# Mutating a nanobody against a putative ester cyclase

The starting design is a 118-residue nanobody (VHH) modelled against strands and neighbouring loops of a putative ester cyclase from *Rhodovulum euryhalinum*. All structures and outcomes here come from computation, and none from experiment.

Target sequence: MTPQDLSDIYNGYIDCLNTQDWGRLGEFVHDDVEHNENRIGLPGYRDMLEGDFRAIPDLRFNIGLIVSQPPCIAARLHFDCTPIGSLFDLPVDGKRVRFDENVFYRFTGGKIRQVWSIIDKAAITAQIRDGNGGATG

Starting nanobody: QVKLEESGGGLVQAGGSLRLSCAASGSISSILDMGWFRQAPGKEREFVADITLSGGSTYYADSVKGRFTIYRDNYKNTVYLQMNSLKPEDTAVYYCNAFDKSRMVEYWGQGTQVTVSS

Backbone model:
């Protein structure tokens, strides 16, 4: 597995998410995947993602940076979206927000086995307090 | 650095059993999980089983479910693979694997041969 081979797999995974192709999620995510040290498995991972798209109908995963060092990928993902209620227990309530996620992935057999994710919730908090993320455009 | 030492391989008749051991030593405080892969002649290395060291959770390849059991000694940083109902298609070199979360790298053992005769 070369760094480029793993990056190609990751781009396929992100495309799978952005097209909401849940029937293909198992091609990219391991059956017993762990997310932030919680073994939620593929069904739990799917449920989490489906919940994310319900909470954020215009959600899109935008890759800002990939660092590929097999068996791992580090990525910085950018979001520019309009959650329709609370997001991470923050009252976004239809305001447009911009924030990043920094995430590490460990792959086994070409599938995501472990995910360590940190979302910049402070950026969201600042936007809903100041109104900076609430308008279109 | 992490060092992995496998033992317990050998020759066994079909239907028989073997137990593999893998002891981890060195800078082991950040090892998340340990497991086993195998490589048969002319084939790619394939996943067999693993176990998390923090939660004791296990996962198995479909080809070995119900026949193989992975478990650990919580105090010795040693992982075991109990292999029951062995088949000739289980013949392979078995490699221990450990993932180190602080360095985000894998470590591999030297491999131990398992040969299942018909």
């Amino acid at each position: 597995m070369t760094p480029q081979d793993l990056s190609d797999i990751y781009n396929g995974y992100i495309d799978c998410l952005n097209t909401q192709d849940w029937g293909r999620l198992g091609e990219f995510v391991h059956d017993d995947v762990e997310h932030n040290e919680n073994r939620i498995g593929l069904p739990g991972y799917r449920d989490m993602l489906e919940g994310d798209f319900r909470a954020i109908p215009d959600l899109r995963f935008n890759i800002g940076l990939i660092v590929s060092q097999p068996p791992c990928i580090a990525a910085r993902l950018h979001f520019d979206c309009t959650p329709i209620g609370s997001l991470f227990d923050l009252p976004v309530d239809g305001k447009r927000v911009r924030f990043d996620e920094n995430v590490f992935y460990r792959f086994t057999g070409g599938k995501i086995r472990q995910v360590w994710s940190i979302i910049d919730k402070a950026a969201i908090t600042a936007q809903i307090r100041d109104g900076n993320g609430g308008a279109t455009g | 650095q992490v060092k992995l030492e496998e033992s317990g391989g050998g020759l066994v008749q079909a239907g028989g059993s073997l137990r593999l051991s893998c002891a981890a030593s060195g800078s082991i405080s950040s090892i998340l999980d340990m497991g086993w892969f195998r490589q048969a002649p002319g084939k790619e290395r394939e996943f067999v089983a693993d176990i998390t060291l923090s939660g004791g959770s296990t996962y198995y390849a479909d080809s070995v479910k119900g026949r193989f059991t992975i478990y650990r000694d919580n105090y010795k940083n040693t992982v075991y693979l109990q292999m029951n109902s062995l088949k000739p298609e289980d013949t392979a070199v078995y490699y221990c694997n450990a993932f180190d979360k602080s360095r985000m790298v894998e470590y591999w053992g030297q491999g131990t041969q398992v040969t299942v005769s018909s």

Numbering runs sequentially along each chain, without an antibody scheme. The binder makes salt bridges from Asp33 in CDR1 to target Arg106, from Asp50 in CDR2 to target Arg113, and from Lys101 in CDR3 to target Glu37. In CDR2, Ser57 lies against target Arg39 and Tyr59 against target His30, while framework Phe47 rests on target Thr108.

CDR3 also covers a largely nonpolar patch. Its Phe99 meets target Pro71, Cys72 and Arg106, its Met104 meets target Cys72, Phe104 and Trp116, and its Glu106 leans on target Pro71. Each trial is made on the baseline, meaning the best design so far, and compared with it.

## Trial 1: E106Q

With E106Q, predicted affinity for the target worsens. Glu106 in CDR3 rests on target Pro71, and glutamine keeps roughly its shape while removing the charge. The mutant cannot be placed on the target with confidence, so no new contacts are available to explain the result. The starting design remains the baseline.

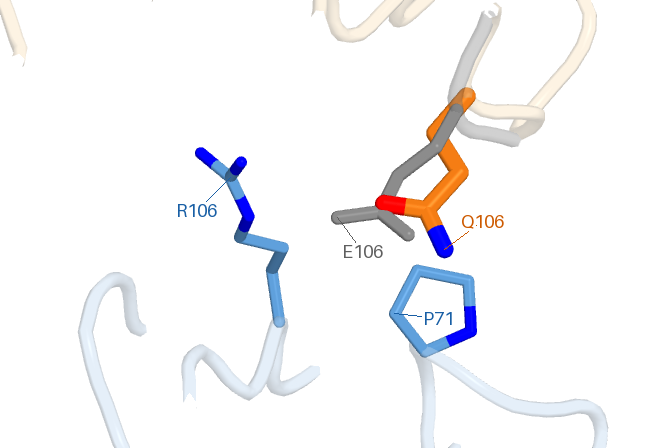
E106Q laid onto the earlier pose near target Pro71 and Arg106, with the old side chain gray, the new one orange and the target's residues blue. Dashes in these pictures mark polar contacts in a single prediction; the text follows the consensus of the predictions, so the two can differ.

## Trial 2: E106K

The computed binding call for E106K is a loss. Lysine lengthens the CDR3 side chain beside target Pro71 and reverses its charge. Repulsion from target Arg106 is conceivable, but the modelled pose is too uncertain to show it. The mutation is dropped.

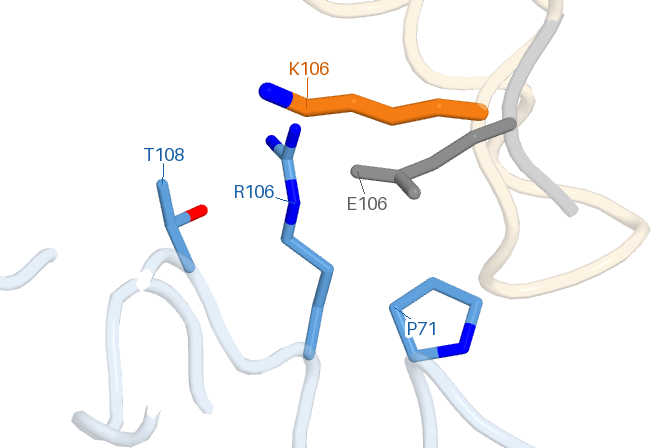
E106K laid onto the earlier pose, with target Pro71, Arg106 and Thr108.

## Trial 3: D50K

For D50K, the predicted outcome is a loss of affinity. Asp50 in CDR2 forms a salt bridge with target Arg113, and lysine would face that arginine with another positive charge. This is a plausible cause, although no reliable pose emerges to support it. Asp50 stays.

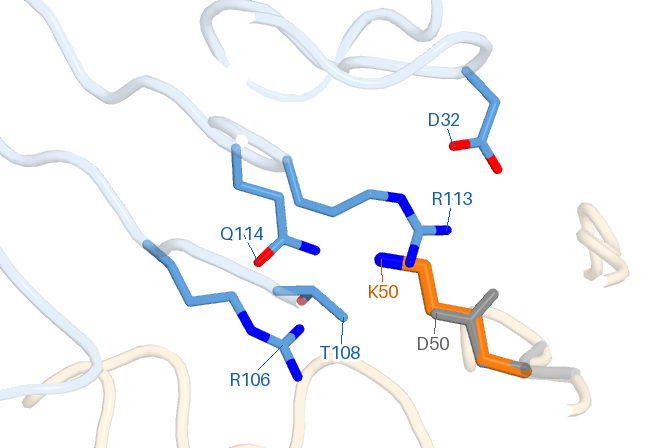
D50K laid onto the earlier pose, with target Asp32, Arg106 and Arg113.

## Trial 4: F99E

The F99E mutant is expected to bind the target less avidly than the baseline. The ring of Phe99 in CDR3 lies against target Pro71, Cys72 and Arg106. Glutamate offers less nonpolar surface and a charge that is costly to bury, which probably suits this patch poorly. The mutant's placement is unresolved, and Phe99 is kept.

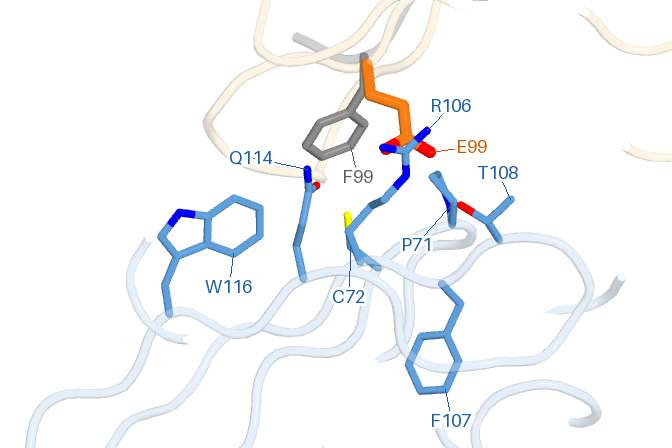
F99E laid onto the earlier pose, with target Pro71, Cys72, Arg106 and Trp116.

## Trial 5: Y59L

If Y59L is made, binding to the target is predicted to be better. Tyr59 in CDR2 contacts target His30. Leucine keeps that contact and also settles against target Arg113, so its compact, branched side chain may fit better between the histidine ring and the arginine. Y59L enters the baseline.

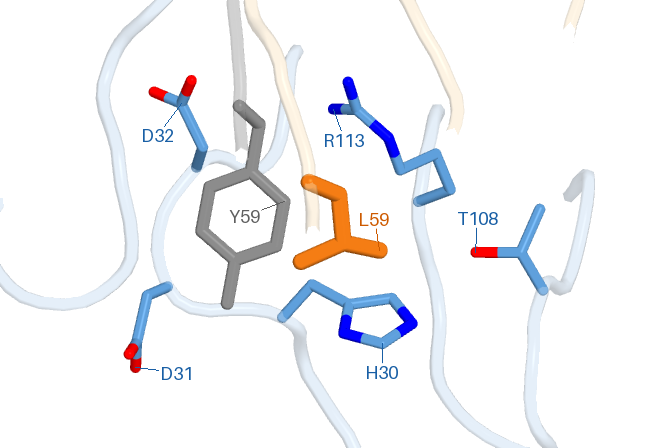
Y59L with target His30, Asp32 and Arg113.

## Trial 6: S57D

In the model, S57D leaves the binder holding the target far less tightly. In this baseline, Ser57 of CDR2 touches target Arg39 and hydrogen bonds to target Arg113, partly through backbone. Aspartate gives up these contacts and brings a negative charge close to target Glu34. Binder Lys101 also loses contact with target Trp116. Trading hydrogen bonds for repulsion probably accounts for much of the drop in this setting, and Ser57 stays.

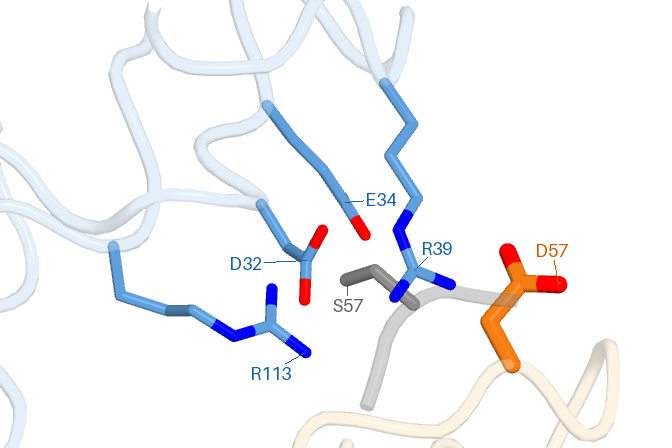
S57D with target Asp32, Glu34, Arg39 and Arg113.

## Trial 7: T52R

With T52R, predicted affinity for the target improves. Thr52 in CDR2 touches target Glu34 and hydrogen bonds to it. Arginine reaches farther and forms salt bridges with target Glu34 and Glu37, suggesting that a long, positive side chain suits this acidic loop. Elsewhere, binder Asp33 gains a salt bridge to target Arg113, while binder Lys101 comes away from target Trp116. T52R joins Y59L in the baseline.

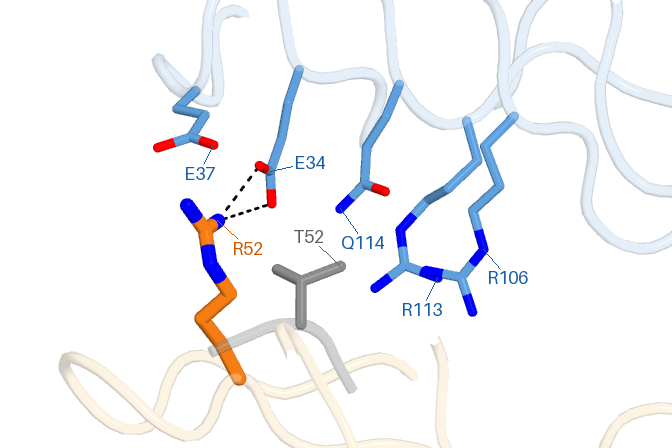
T52R with target Glu34, Glu37 and Arg113.

## Trial 8: S57D

The computed binding call for S57D on this baseline is essentially no change. Binder Ser57 now hydrogen bonds to target Arg39, which aspartate only grazes. The close approach to target Glu34 seen in trial 6 does not recur. Binder Arg52 may offset the local negative charge, making the same mutation tolerable here. With no advantage to aspartate, the baseline keeps serine.

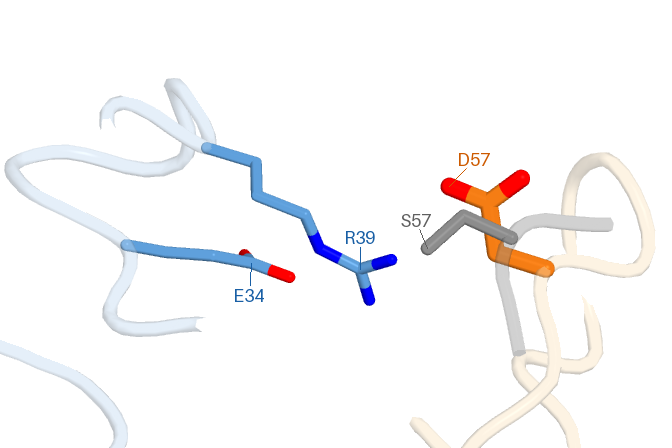
S57D with target Glu34 and Arg39.

## Trial 9: M104L

For M104L, the predicted outcome is a large loss of affinity. Met104 in CDR3 spans target Cys72, Phe104 and Trp116, whereas leucine reaches only the cysteine. Both side chains are hydrophobic, so methionine's length and flexibility seem to be what matters.

The pose also shifts. Binder Phe37 replaces Phe47 against target Thr108. Target Arg39 gains a salt bridge with binder Asp50, but loses its hydrogen bond to binder Ser57 and comes near the positive charge of binder Arg52. The bridge from binder Asp33 to target Arg113 breaks. Met104 is retained.

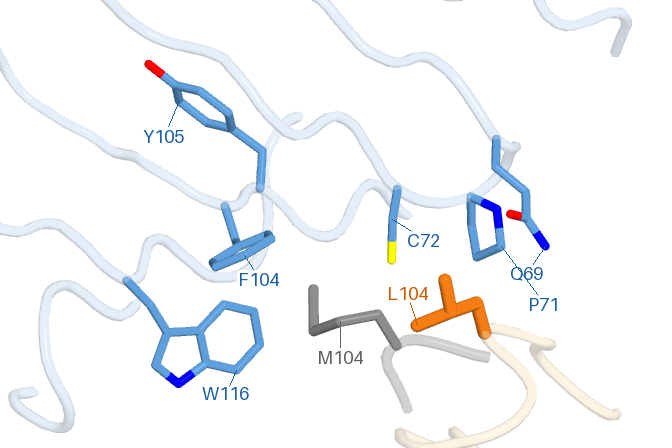
M104L with target Cys72, Phe104 and Trp116.

## Trial 10: D33W

The D33W mutant is expected to bind the target far less avidly than the baseline. Asp33 in CDR1 forms salt bridges with target Arg106 and Arg113. Tryptophan lies against those arginines and target Gln114, hydrogen bonding to the glutamine. Binder Lys101 regains target Trp116, and binder Leu59 loses a contact with target Asp32. The added packing apparently cannot replace a negative charge in this basic patch, and Asp33 stays.

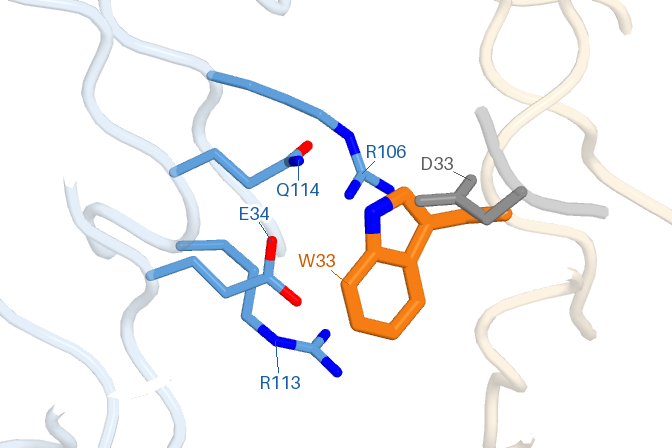
D33W with target Arg106, Arg113 and Gln114.

## Trial 11: R52M

If R52M is made, binding to the target is predicted to be poorer. Methionine is long but neutral, and it exchanges this CDR2 position's salt bridges to target Glu34 and Glu37 for packing against target Arg113. The missing charge is the likeliest cause.

Elsewhere, binder Phe47 picks up target Gly109, and binder Ser57 hydrogen bonds to target Asp32. Binder Asp33, Leu59 and Phe99 lose their respective contacts with target Arg113, Asp32 and Trp116. The baseline is unchanged.

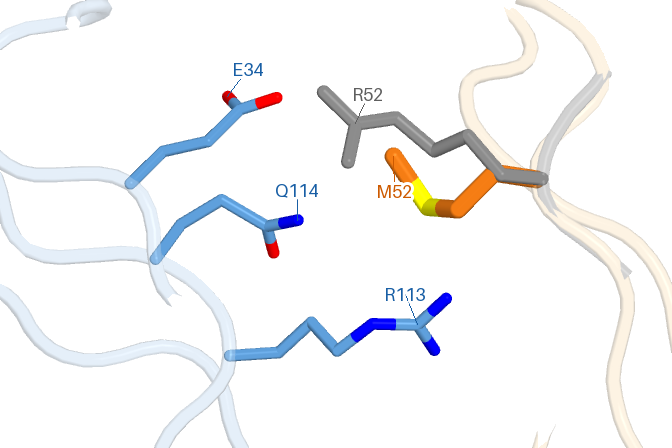
R52M with the old binder laid onto the new pose, beside target Glu34, Arg113 and Gln114.

## Trial 12: R52I

In the model, R52I leaves the binder holding the target less tightly. Short, branched isoleucine makes only glancing contact with target Glu34, Arg113 and Gln114, and the salt bridges to the acidic loop disappear. Binder Asp33 again loses target Arg113, and binder Phe99 loses target Trp116. Together with methionine, this suggests that nonpolar bulk is no substitute for charge here. Arg52 stays.

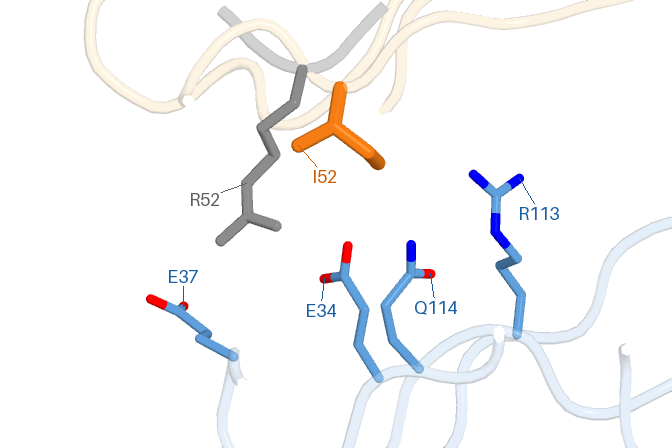
R52I with target Glu34, Glu37, Arg113 and Gln114.

## Trial 13: M104V

With M104V, predicted affinity for the target worsens sharply. Valine in CDR3 touches target Cys72 and Gln69 and makes a backbone hydrogen bond to the latter, but misses target Phe104 and Trp116. As with leucine, losing these aromatic partners is a likely cause.

The pose moves, separating binder Phe99 from target Trp116 and binder Lys101 from target Glu37. Binder Ser57 gains a hydrogen bond to target Glu34, while target Asp31 pairs with binder Lys65 but sits near the like charge of binder Asp62. Met104 is kept.

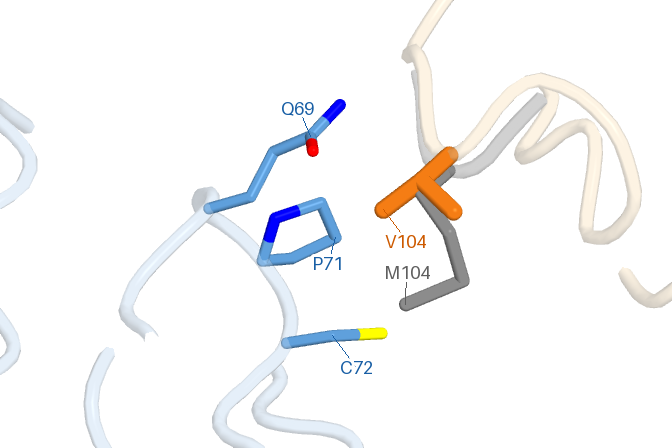
M104V with the old binder laid onto the new pose, beside target Gln69, Pro71 and Cys72.

## Trial 14: F99W

The computed binding call for F99W is a large loss. Phe99 in CDR3 contacts target Pro71, Cys72, Arg106 and Trp116, and tryptophan keeps all but the last. The binder shifts, with its Leu59 leaving target His30 and its Met104 leaving target Phe104. Binder Phe37 takes over from Phe47 at target Thr108, and binder Arg52 approaches target Arg39. The larger ring seems to fit only by disturbing the wider interface. Phe99 stays.

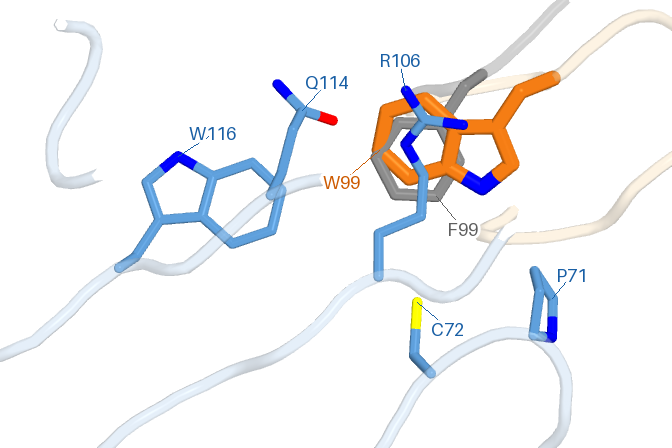
F99W with target Pro71, Cys72, Arg106 and Trp116.

## Trial 15: E106Q

For E106Q on the baseline carrying Y59L and T52R, the predicted outcome is a gain of affinity. Glutamine in CDR3 rests on target Pro71, as glutamate does. Meanwhile, binder Asp33, Leu59 and Phe99 lose their respective contacts with target Arg113, Asp32 and Trp116, so the contacts do not explain the gain. These losses also look insufficient, alone, to explain the earlier drops in which they appear.

The same mutation is unfavorable in trial 1, so its effect evidently depends on the rest of the binder. E106Q is carried forward.

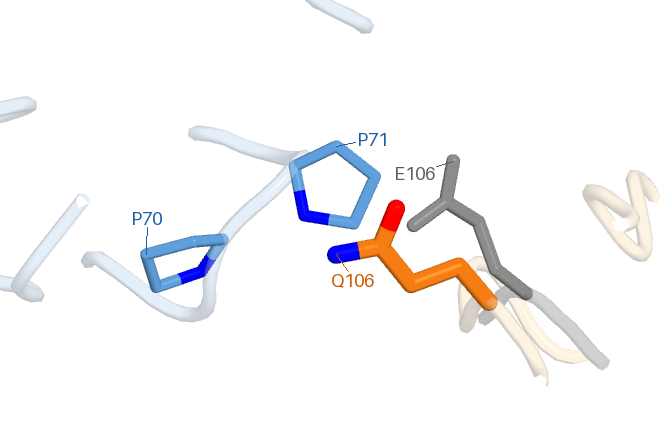
E106Q with target Pro70 and Pro71.

## Trial 16: R52P

The R52P mutant is expected to bind the target far less avidly than the baseline. Here binder Arg52 forms a salt bridge with target Glu34, though it also lies near positive target Arg39. Proline removes both interactions and merely brushes target Arg113, while binder Phe47 gains contact with target Gly109. Beyond lacking charge, proline restricts the backbone and may strain CDR2, which could explain the size of the drop. Arg52 is retained.

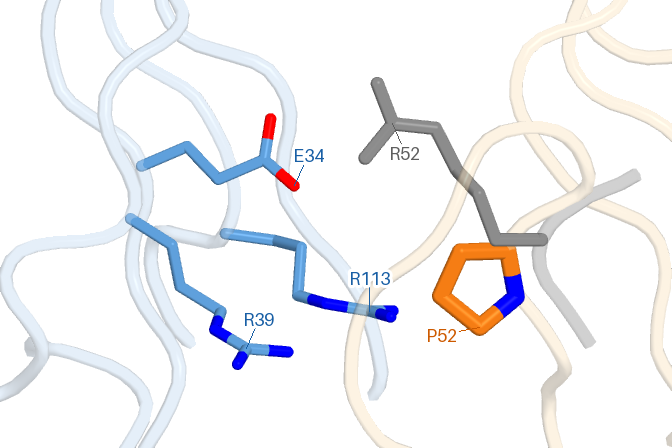
R52P with target Glu34, Arg39 and Arg113.

## The design with T52R, Y59L and E106Q

The best design overall is the baseline from trial 15, carrying T52R, Y59L and E106Q. It is predicted to bind far better than the starting design, and its interface is modelled with confidence.

Final nanobody: QVKLEESGGGLVQAGGSLRLSCAASGSISSILDMGWFRQAPGKEREFVADIRLSGGSTLYADSVKGRFTIYRDNYKNTVYLQMNSLKPEDTAVYYCNAFDKSRMVQYWGQGTQVTVSS

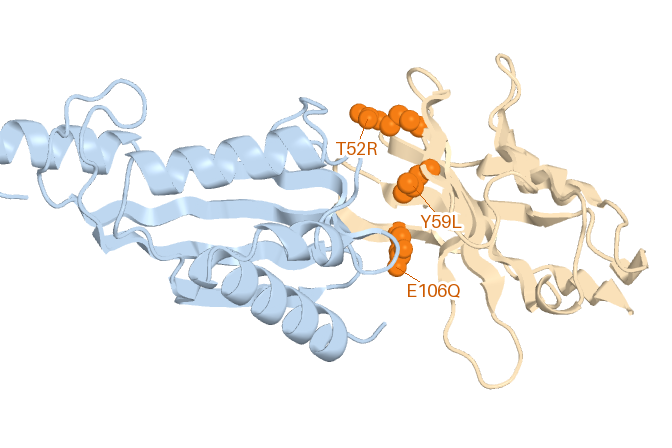
The whole final complex, with the target pale blue, the binder pale orange and the side chains that differ from the start as orange spheres.

## What this target wants from a binder

The predictions favor matching each charged patch of the target. Binder Asp33 and Asp50 pair with target Arg106 and Arg113, while binder Arg52 and Lys101 pair with target Glu34 and Glu37. At position 52, arginine is preferred to every neutral residue tried. The case for Lys101 rests on its contacts, since it is never mutated.

On the nonpolar patch, the predictions favor particular shapes: phenylalanine at binder position 99 against target Pro71 and Cys72, and long, flexible methionine at binder position 104 to reach target Phe104 and Trp116. Leucine is preferred to tyrosine at binder position 59, beside target His30 and Arg113. Other choices depend on context. Binder Gln106 is favored only with Leu59 and Arg52 already present, and small, neutral Ser57 is safer than aspartate.

The models argue against removing or reversing the paired charges, placing proline at binder position 52, charging or enlarging position 99, and shortening position 104 to a branched residue. Like charges remain close between binder Glu44 and target Asp5, and between binder Arg52 and target Arg39. Whether relieving either on its own would improve predicted binding is untested.